# Mutating a minibinder against redox-active disulfide protein 2

The target is bacterial redox-active disulfide protein 2.

Target sequence: MSLFNHGKKKEETSSRCCGNCDATGMAKAEHEKTEGARIKILGSGCAKCNQLEAATKAALEQLGMDTAIDHITDFSQIAAYGVMSTPALVVDGKVVSYGKVLRTEEVLKILQRVR

Starting minibinder: SLLLREIRSSLRIIERMSAKDVKRDSKRFRRILLRFIKKMERMGIPIKKERRRVEEYYRRLEQNPDEDAQDVKDTFILFMLVLMILVMRHEANN

Backbone model:
């Protein structure tokens, strides 16, 4: 789904507010920070997001770490992290970078601190 | 609340607009965001960081005419969603 309100929501009626921005969506986003892969990338799947993901995978491989990455593309979930710029890198539920594409060397430094 | 309804209405309008139109009208959307931020400041919601981020983004956009239009639209939507979350949290505590 490349659109925010893809056809799965049938038609554009009165519920055009983001359903994931309520208290339930916020609680889910907080819980999700500690679930799934240790490494998450926040962003809509643009070229910059893909570049960050590639740099992050390269860093994980160099450190011999698990290369699993969860890419979060839902804007409501991204906003729940409090991030106002994408792509963003999340390690163990903490936003460690936003609004820029880290180079592999920069990701290595971050990952070495949290091994 | 009235502010939440205004934010939701703006999101509905933007979702229907093409990315090219959103980028072309970026000065208008900057003003919309800042108007909401001003209302939130009057409500006592701490938002200095968010104001700075919004202003910095649109300043860089003005200097970068090659920015992808979909990224501009997505960024506006993200900004609006962050503002909506802050209002919802404020109202839940008051």
């Amino acid at each position: 789904m490349s659109l925010f309100n893809h056809g799965k929501k049938k038609e554009e009626t009165s519920s055009r507010c983001c359903g994931n921005c309520d208290a339930t969506g916020m609680a889910k986003a907080e819980h999700e920070k500690t679930e799934g892969a240790r490494i998450k990338i926040l962003g809509s799947g643009c070229a910059k997001c893909n570049q960050l993901e590639a740099a992050t995978k390269a860093a994980l491989e160099q450190l011999g770490m698990d290369t699993a990455i969860d890419h979060i593309t839902d804007f409501s979930q991204i906003a729940a992290y409090g991030v106002m710029s994408t792509p963003a890198l999340v390690v163990d539920g903490k936003v460690v970078s936003y609004g820029k594409v880290l180079r592999t060397e920069e990701v290595l430094k971050i990952l070495q601190r949290v091994r | 609340s009235l502010l939440l309804r205004e934010i939701r209405s703006s999101l509905r309008i933007i979702e229907r607009m093409s990315a090219k139109d959103v980028k072309r009208d970026s000065k208008r959307f900057r003003r919309i965001l800042l108007r909401f931020i001003k209302k939130m400041e009057r409500m006592g919601i701490p938002i200095k960081k968010e104001r700075r981020r919004v202003e910095e983004y649109y300043r860089r956009l003005e200097q970068n005419p090659d920015e992808d239009a979909q990224d501009v639209k997505d960024t506006f939507i993200l900004f609006m969603l962050v503002l909506m979350i802050l209002v919802m949290r404020h109202e839940a505590n008051n």

All structures and binding outcomes here come from computational predictions, not measurements.

## R12G and E67Q

The first candidate, with binder mutations R12G and E67Q, is predicted to be neutral. R12, on helix 1, only grazes the target's S14, and glycine makes no lasting contact. Neither does loop position 67, before or after. The binder shifts, but there seems little to lose here, and the starting design stays.

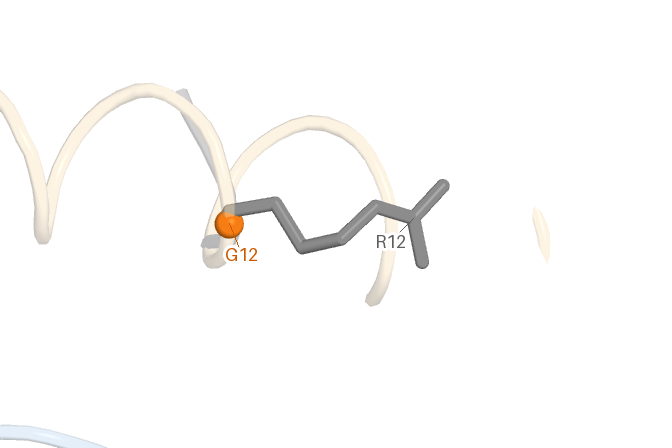
R12G, with the old binder overlaid on the new pose: the old side chain is gray, the new residue orange, and no target residue (blue in close-ups) is near enough to draw. Here and below, any dashes link polar atoms that lie close in one sampled model; the discussion ignores those that don't recur across predictions.

## R8W and D74Q

Pairing R8W with D74Q gives a predicted loss. The tryptophan brushes the target's C21, where arginine had no stable partner. On helix 4, Q74 rests against the target's F75 just as aspartate did. The binder moves, but these contacts don't explain the loss.

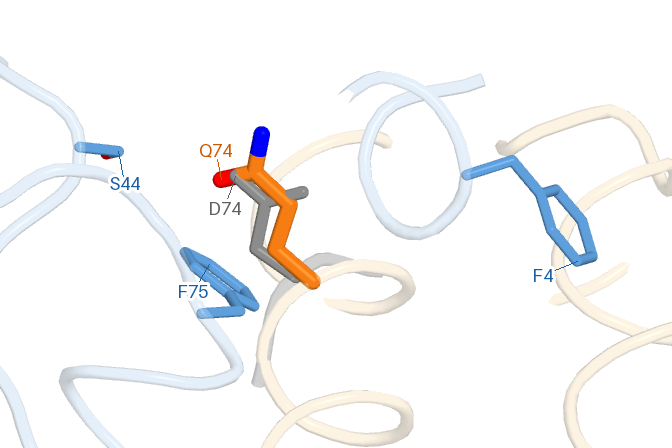
D74Q beside the target's F4, S44 and F75.

## E15Y and L78F

E15Y with L78F is predicted to be strongly deleterious. E15 only skims the target's R16, but L78, on helix 4, nestles among the target's I78, A79 and M84. The mutant has no reliable binding pose, perhaps because a rigid aromatic ring is too bulky for this hydrophobic patch.

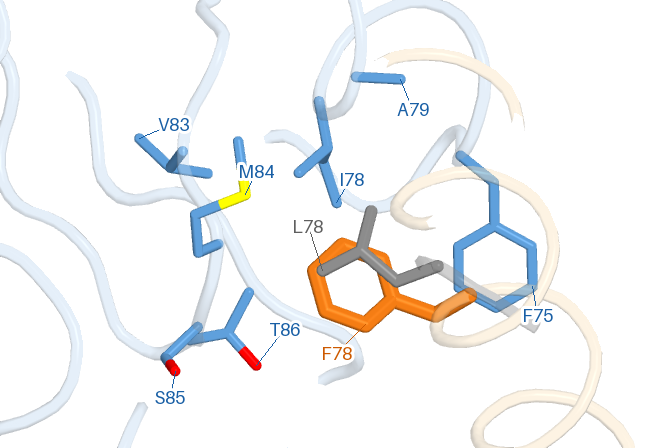
L78F among target residues including I78, A79, V83 and M84.

## I77M and I85Y

Two helix 4 mutations, I77M and I85Y, bring a predicted loss. Originally, I77 lightly touches the target's F75, and I85 sits against the target's M26, A79 and A80. The candidate cannot be placed with confidence, so crowding by the larger tyrosine is only a possible cause.

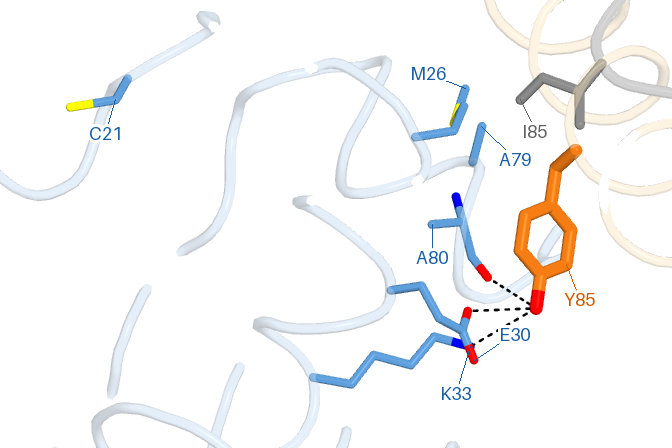
I85Y with nearby target residues, including M26, A79 and A80.

## M84V and M88Y

The binder mutations M84V and M88Y leave predicted binding about level. The shorter valine loosens a contact with the target's C21. Y88 does more than the methionine it replaces, lying against the target's A23 and M26 and hydrogen bonding to the A23 backbone. As the pose shifts, the binder's R8 also reaches the target's C21. These changes may offset each other, and neither mutation is kept.

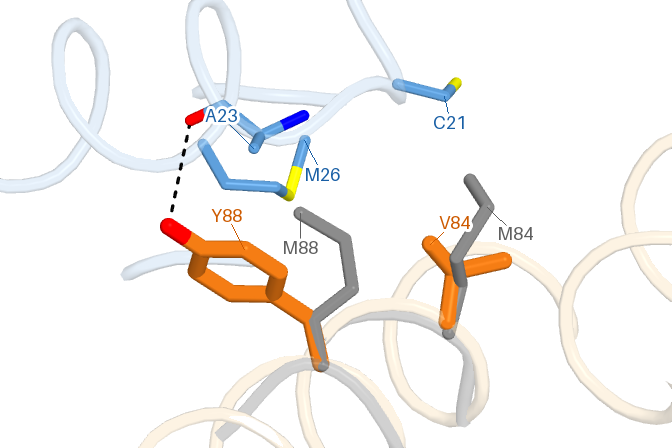
M88Y and M84V near the target's C21, A23 and M26, with the old binder overlaid on the new pose.

## E50I and L78M

A large predicted loss follows E50I and L78M. Both original residues, E50 on helix 3 and L78 on helix 4, lean on the target's M84, and without them no dependable pose emerges. Methionine is hydrophobic, like the phenylalanine tried earlier, so leucine's branched shape may matter at 78, although E50I could also contribute.

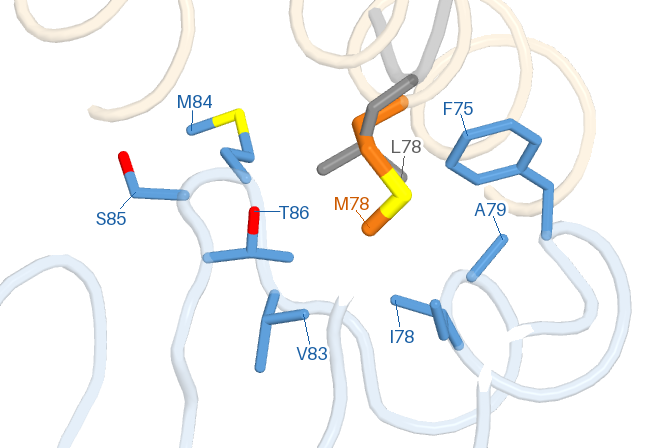
L78M facing target residues including I78, A79 and M84.

## R53Q and L81M

R53Q and L81M produce a predicted gain, making this the best design so far. On helix 3, Q53 keeps arginine's contact with the target's M84 but gives up its packing and hydrogen bond with the target's Y98. On helix 4, M81 holds the target's C21 and F75 while losing C18. Shedding contacts doesn't explain a gain, though a smaller, uncharged residue at 53 may let the binder settle into its shifted pose.

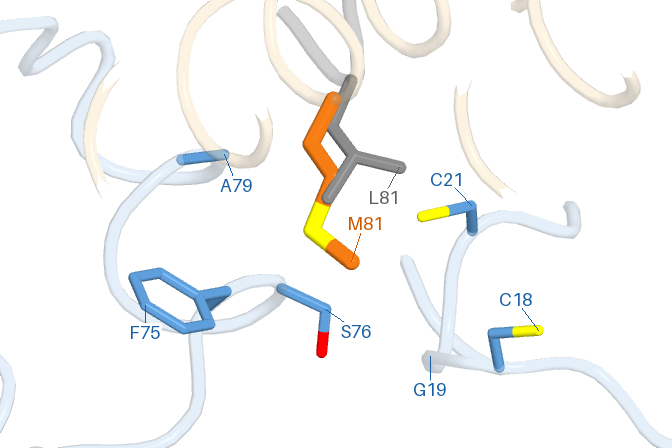
L81M near target residues including C18, C21 and F75.

## R8E and E15K

Reversing two charges on helix 1, with R8E and E15K, is predicted to be neutral and is not carried forward. Neither position holds the target before or after. The pose shifts, parting the binder's M84 from the target's C21 and the binder's I85 from the target's M26, which suggests those contacts are dispensable.

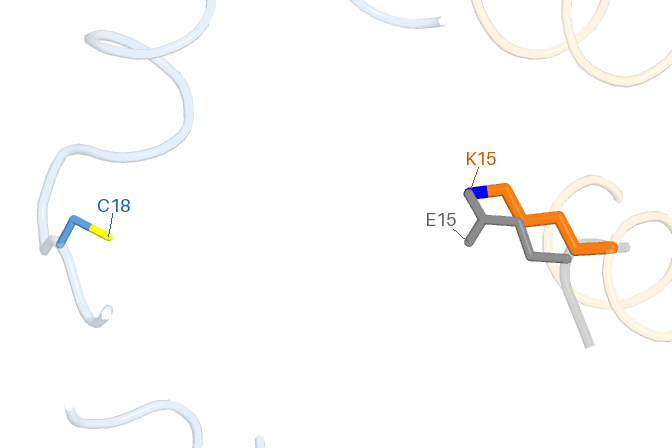
E15K beside the target's C18.

## M81L and I85L

M81L and I85L make no real difference to predicted binding, so the best design so far stands. Position 81 still meets the target's C21 and F75, and 85 its M26 and A79. In the adjusted pose, the target's M84 gains a backbone hydrogen bond from the binder's Q53 and packing from its V54. Tolerance of leucine at 81 hints that R53Q mattered more in the earlier gain.

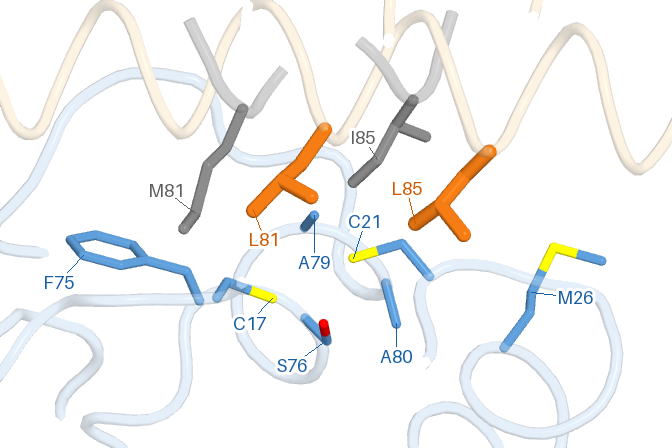
M81L and I85L with target residues including C21, M26, F75 and A79.

## K49E and R89K

The combination of K49E and R89K is predicted to be beneficial, and both join the best design so far. K49, on helix 3, was just within reach of the target's G82, while R89, on helix 4, formed a salt bridge with the target's E30. Neither replacement makes a lasting contact, and the binder's L78 slips off the target's F75 as the pose changes. The contacts leave this gain unexplained.

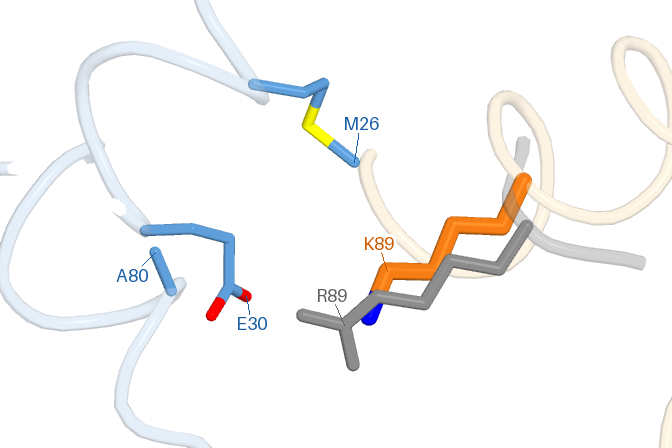
R89K near the target's M26, E30 and A80.

## D74A and F79L

D74A with F79L causes a large predicted loss. Alanine still touches the target's F75 but cannot make aspartate's hydrogen bond to the target's S44. Further along helix 4, leucine takes over phenylalanine's contact with the target's M84. The missing polar group is a plausible cause, as is a poorer fit at 79.

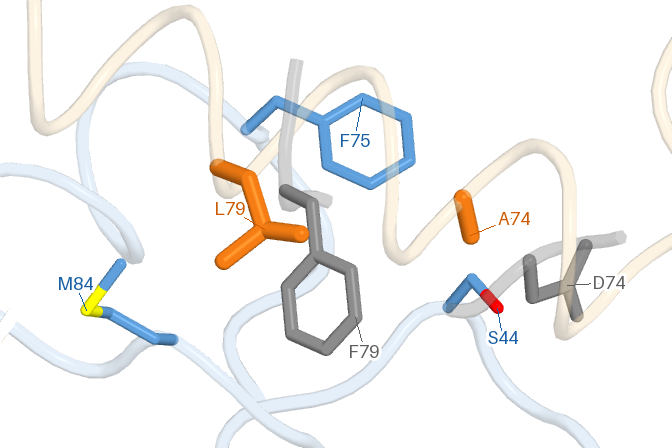
D74A and F79L with the target's S44, F75 and M84.

## Q53W and V82I

Together, Q53W and V82I are predicted to be strongly deleterious. Both positions stay against the target's M84, and 82 also keeps the target's A79. The binder even adds a salt bridge from D71 to the target's K48 and a contact from L78 to the target's S85. Nothing here clearly accounts for the loss, though two larger side chains may crowd the target's M84.

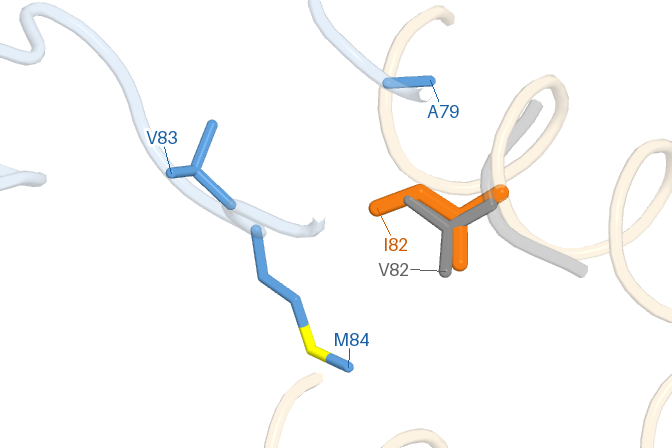
V82I against the target's A79, V83 and M84.

## D71Q and D74L

The candidate carrying D71Q and D74L shows a large predicted loss. L74 remains on the target's F75 but forfeits the hydrogen bond to its S44. Q71 bonds to that serine instead, replacing glancing contacts with the target's C46 and K48. This apparently cannot make up for removing the two aspartates.

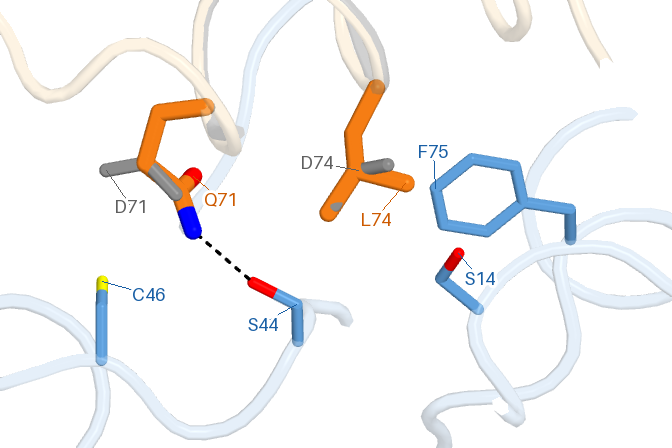
D74L and D71Q near the target's S14, S44, C46 and F75, with the old binder overlaid on the new pose.

## D74L and I85N

Combining D74L with I85N is predicted to be highly deleterious. Position 74 again loses its bond to the target's S44. N85 trades packing against the target's M26 and A79 for a hydrogen bond to the A79 backbone, and the binder's V82 leaves that alanine as the pose shifts. Each mutation plausibly puts the wrong polarity in its spot.

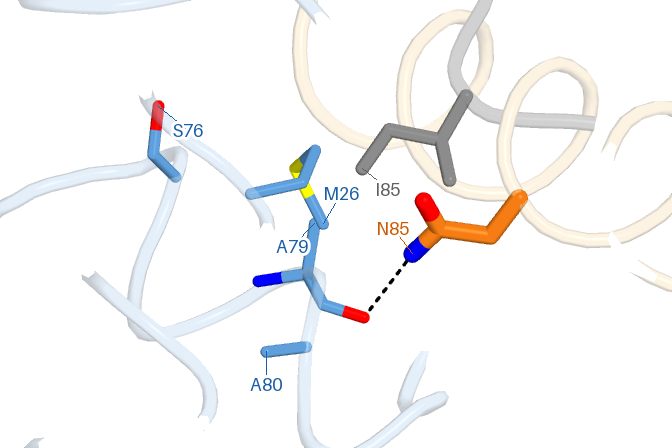
I85N beside the target's M26, S76, A79 and A80.

## Q53S and L78P

Q53S and L78P lead to a large predicted loss. Q53 had rested on the target's M84, and L78 on its I78, A79 and M84, but the mutant has no trustworthy pose. Proline lacks the backbone hydrogen that a helix needs, so it may distort helix 4 as well as remove leucine's packing.

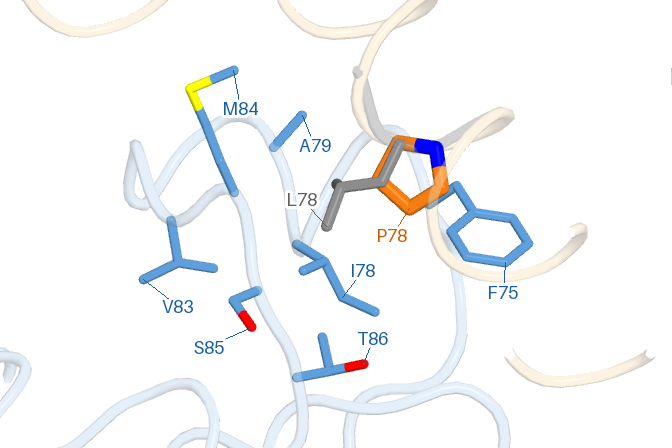
L78P overlaid on the earlier design's pose, near target residues including I78, A79 and M84.

## E50S and F79M

E50S and F79M yield a predicted gain, and this candidate becomes the best design so far. The small serine largely withdraws from the target's M84, while flexible M79 keeps phenylalanine's contact with it. The binder's Q53 now hydrogen bonds to the backbone of the target's G82 and M84 and lies against its Y98. Less bulk may let glutamine reach this loop. The gain comes even though the binder's D74 loses its bond to the target's S44, so that bond alone may not explain the earlier losses involving 74.

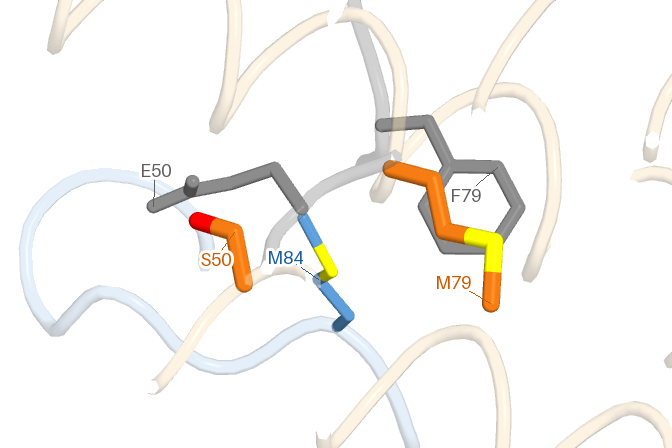
F79M and E50S around the target's M84.

## R8E and M79F

R8E with the reversion M79F results in a large predicted loss. Position 8 has no stable contact either way. F79 still meets the target's M84, but the binder shifts: S50 moves onto that methionine, V54 comes off it, and Q53 loses its backbone hydrogen bonds. Since R8E was part of a neutral pair earlier, the returning ring is the likelier cause.

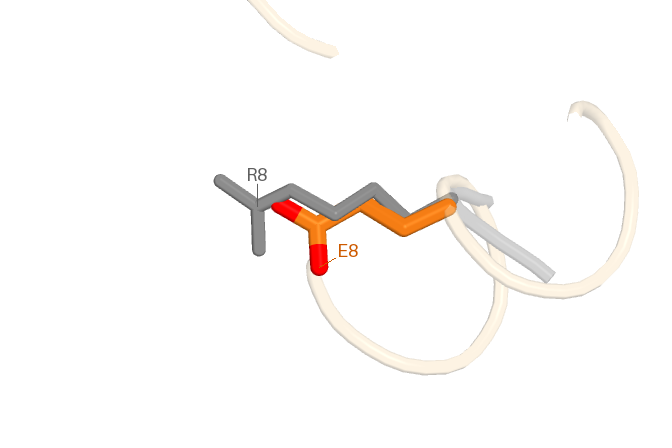
R8E, with the old binder overlaid on the new pose and no target residue close enough to show.

## Q53W and E67V

Q53W plus E67V is predicted to be strongly deleterious. Tryptophan lies against the target's S85 and Y98 but loses glutamine's bonds to the loop backbone. Valine removes a salt bridge that E67 now makes with the target's K48. In the altered pose, the binder's S50 gains and V54 loses packing with the target's M84, and the binder's E56 no longer bonds to Y98. Either mutation could be costly.

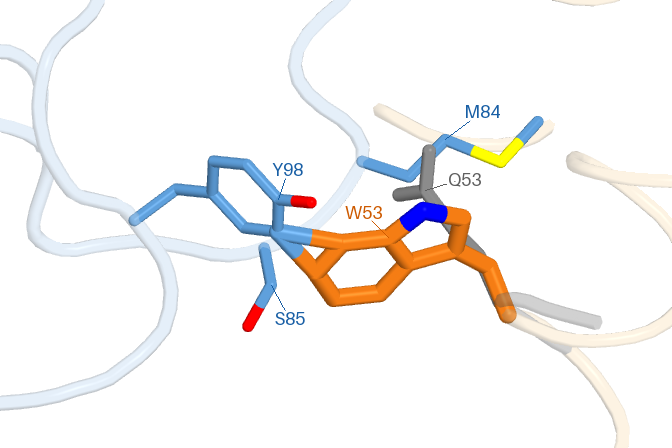
Q53W by the target's M84, S85 and Y98, with the old binder overlaid on the new pose.

## S10L and M81L

S10L and M81L are predicted to be neutral and are not kept. Position 10, on helix 1, engages the target with neither side chain. L81 drops methionine's contact with the target's S76 but stays on F75, which seems to accept either hydrophobic partner.

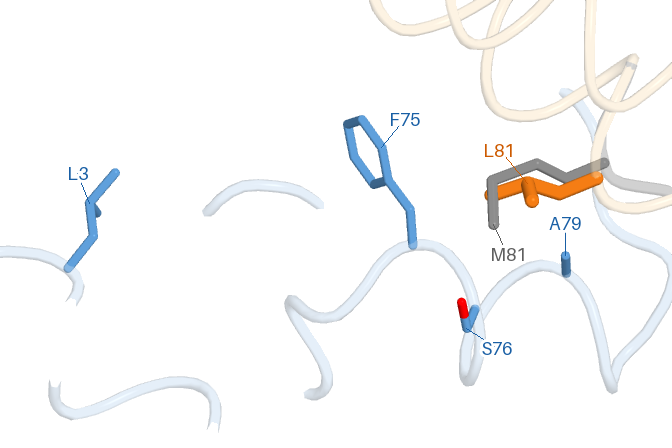
M81L near the target's L3, F75, S76 and A79.

## The final design

The best design overall carries K49E, E50S, R53Q, F79M, L81M and R89K. It shows a large predicted gain over the start, with a confidently modelled interface.

Final sequence: SLLLREIRSSLRIIERMSAKDVKRDSKRFRRILLRFIKKMERMGIPIKESRRQVEEYYRRLEQNPDEDAQDVKDTFILMMMVLMILVMKHEANN

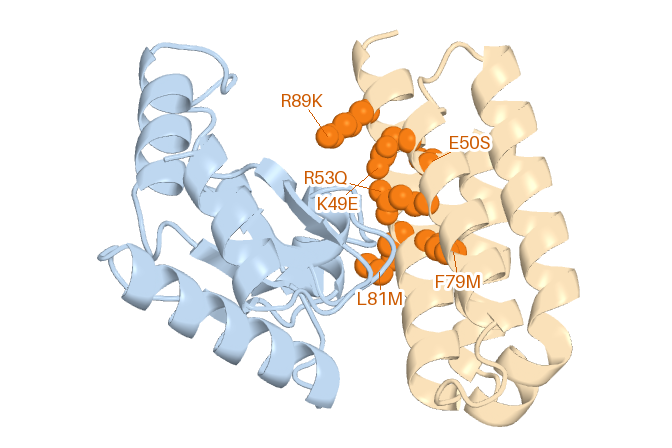
The final complex, with the target pale blue, the binder pale orange and side chains that differ from the start as orange spheres.

## What this target wants from a binder

The predictions favor a hydrophobic cradle around the target's M84, built from the binder's V54, L78, M79, V82 and L83. Leucine appears to suit 78, and flexible methionine 79. Alongside, the binder's I77 and M81 cover the target's F75, and I85 covers its A79 and A80. Leucine looks acceptable at both 81 and 85.

Among the binder's polar residues, the predictions favor glutamine at 53 to bond with the target's loop backbone, a small neighbor at 50, and aspartate at 74. The binder's E56 and E67 add links to the target's Y98 and K48, while helix 1 seems to contribute little directly.

The binder choices to avoid are phenylalanine, methionine or proline at 78, tryptophan at 53, tyrosine or asparagine at 85, and replacing D74. Each accompanies a predicted loss, although the mutations all come in pairs, so their individual effects remain inferences.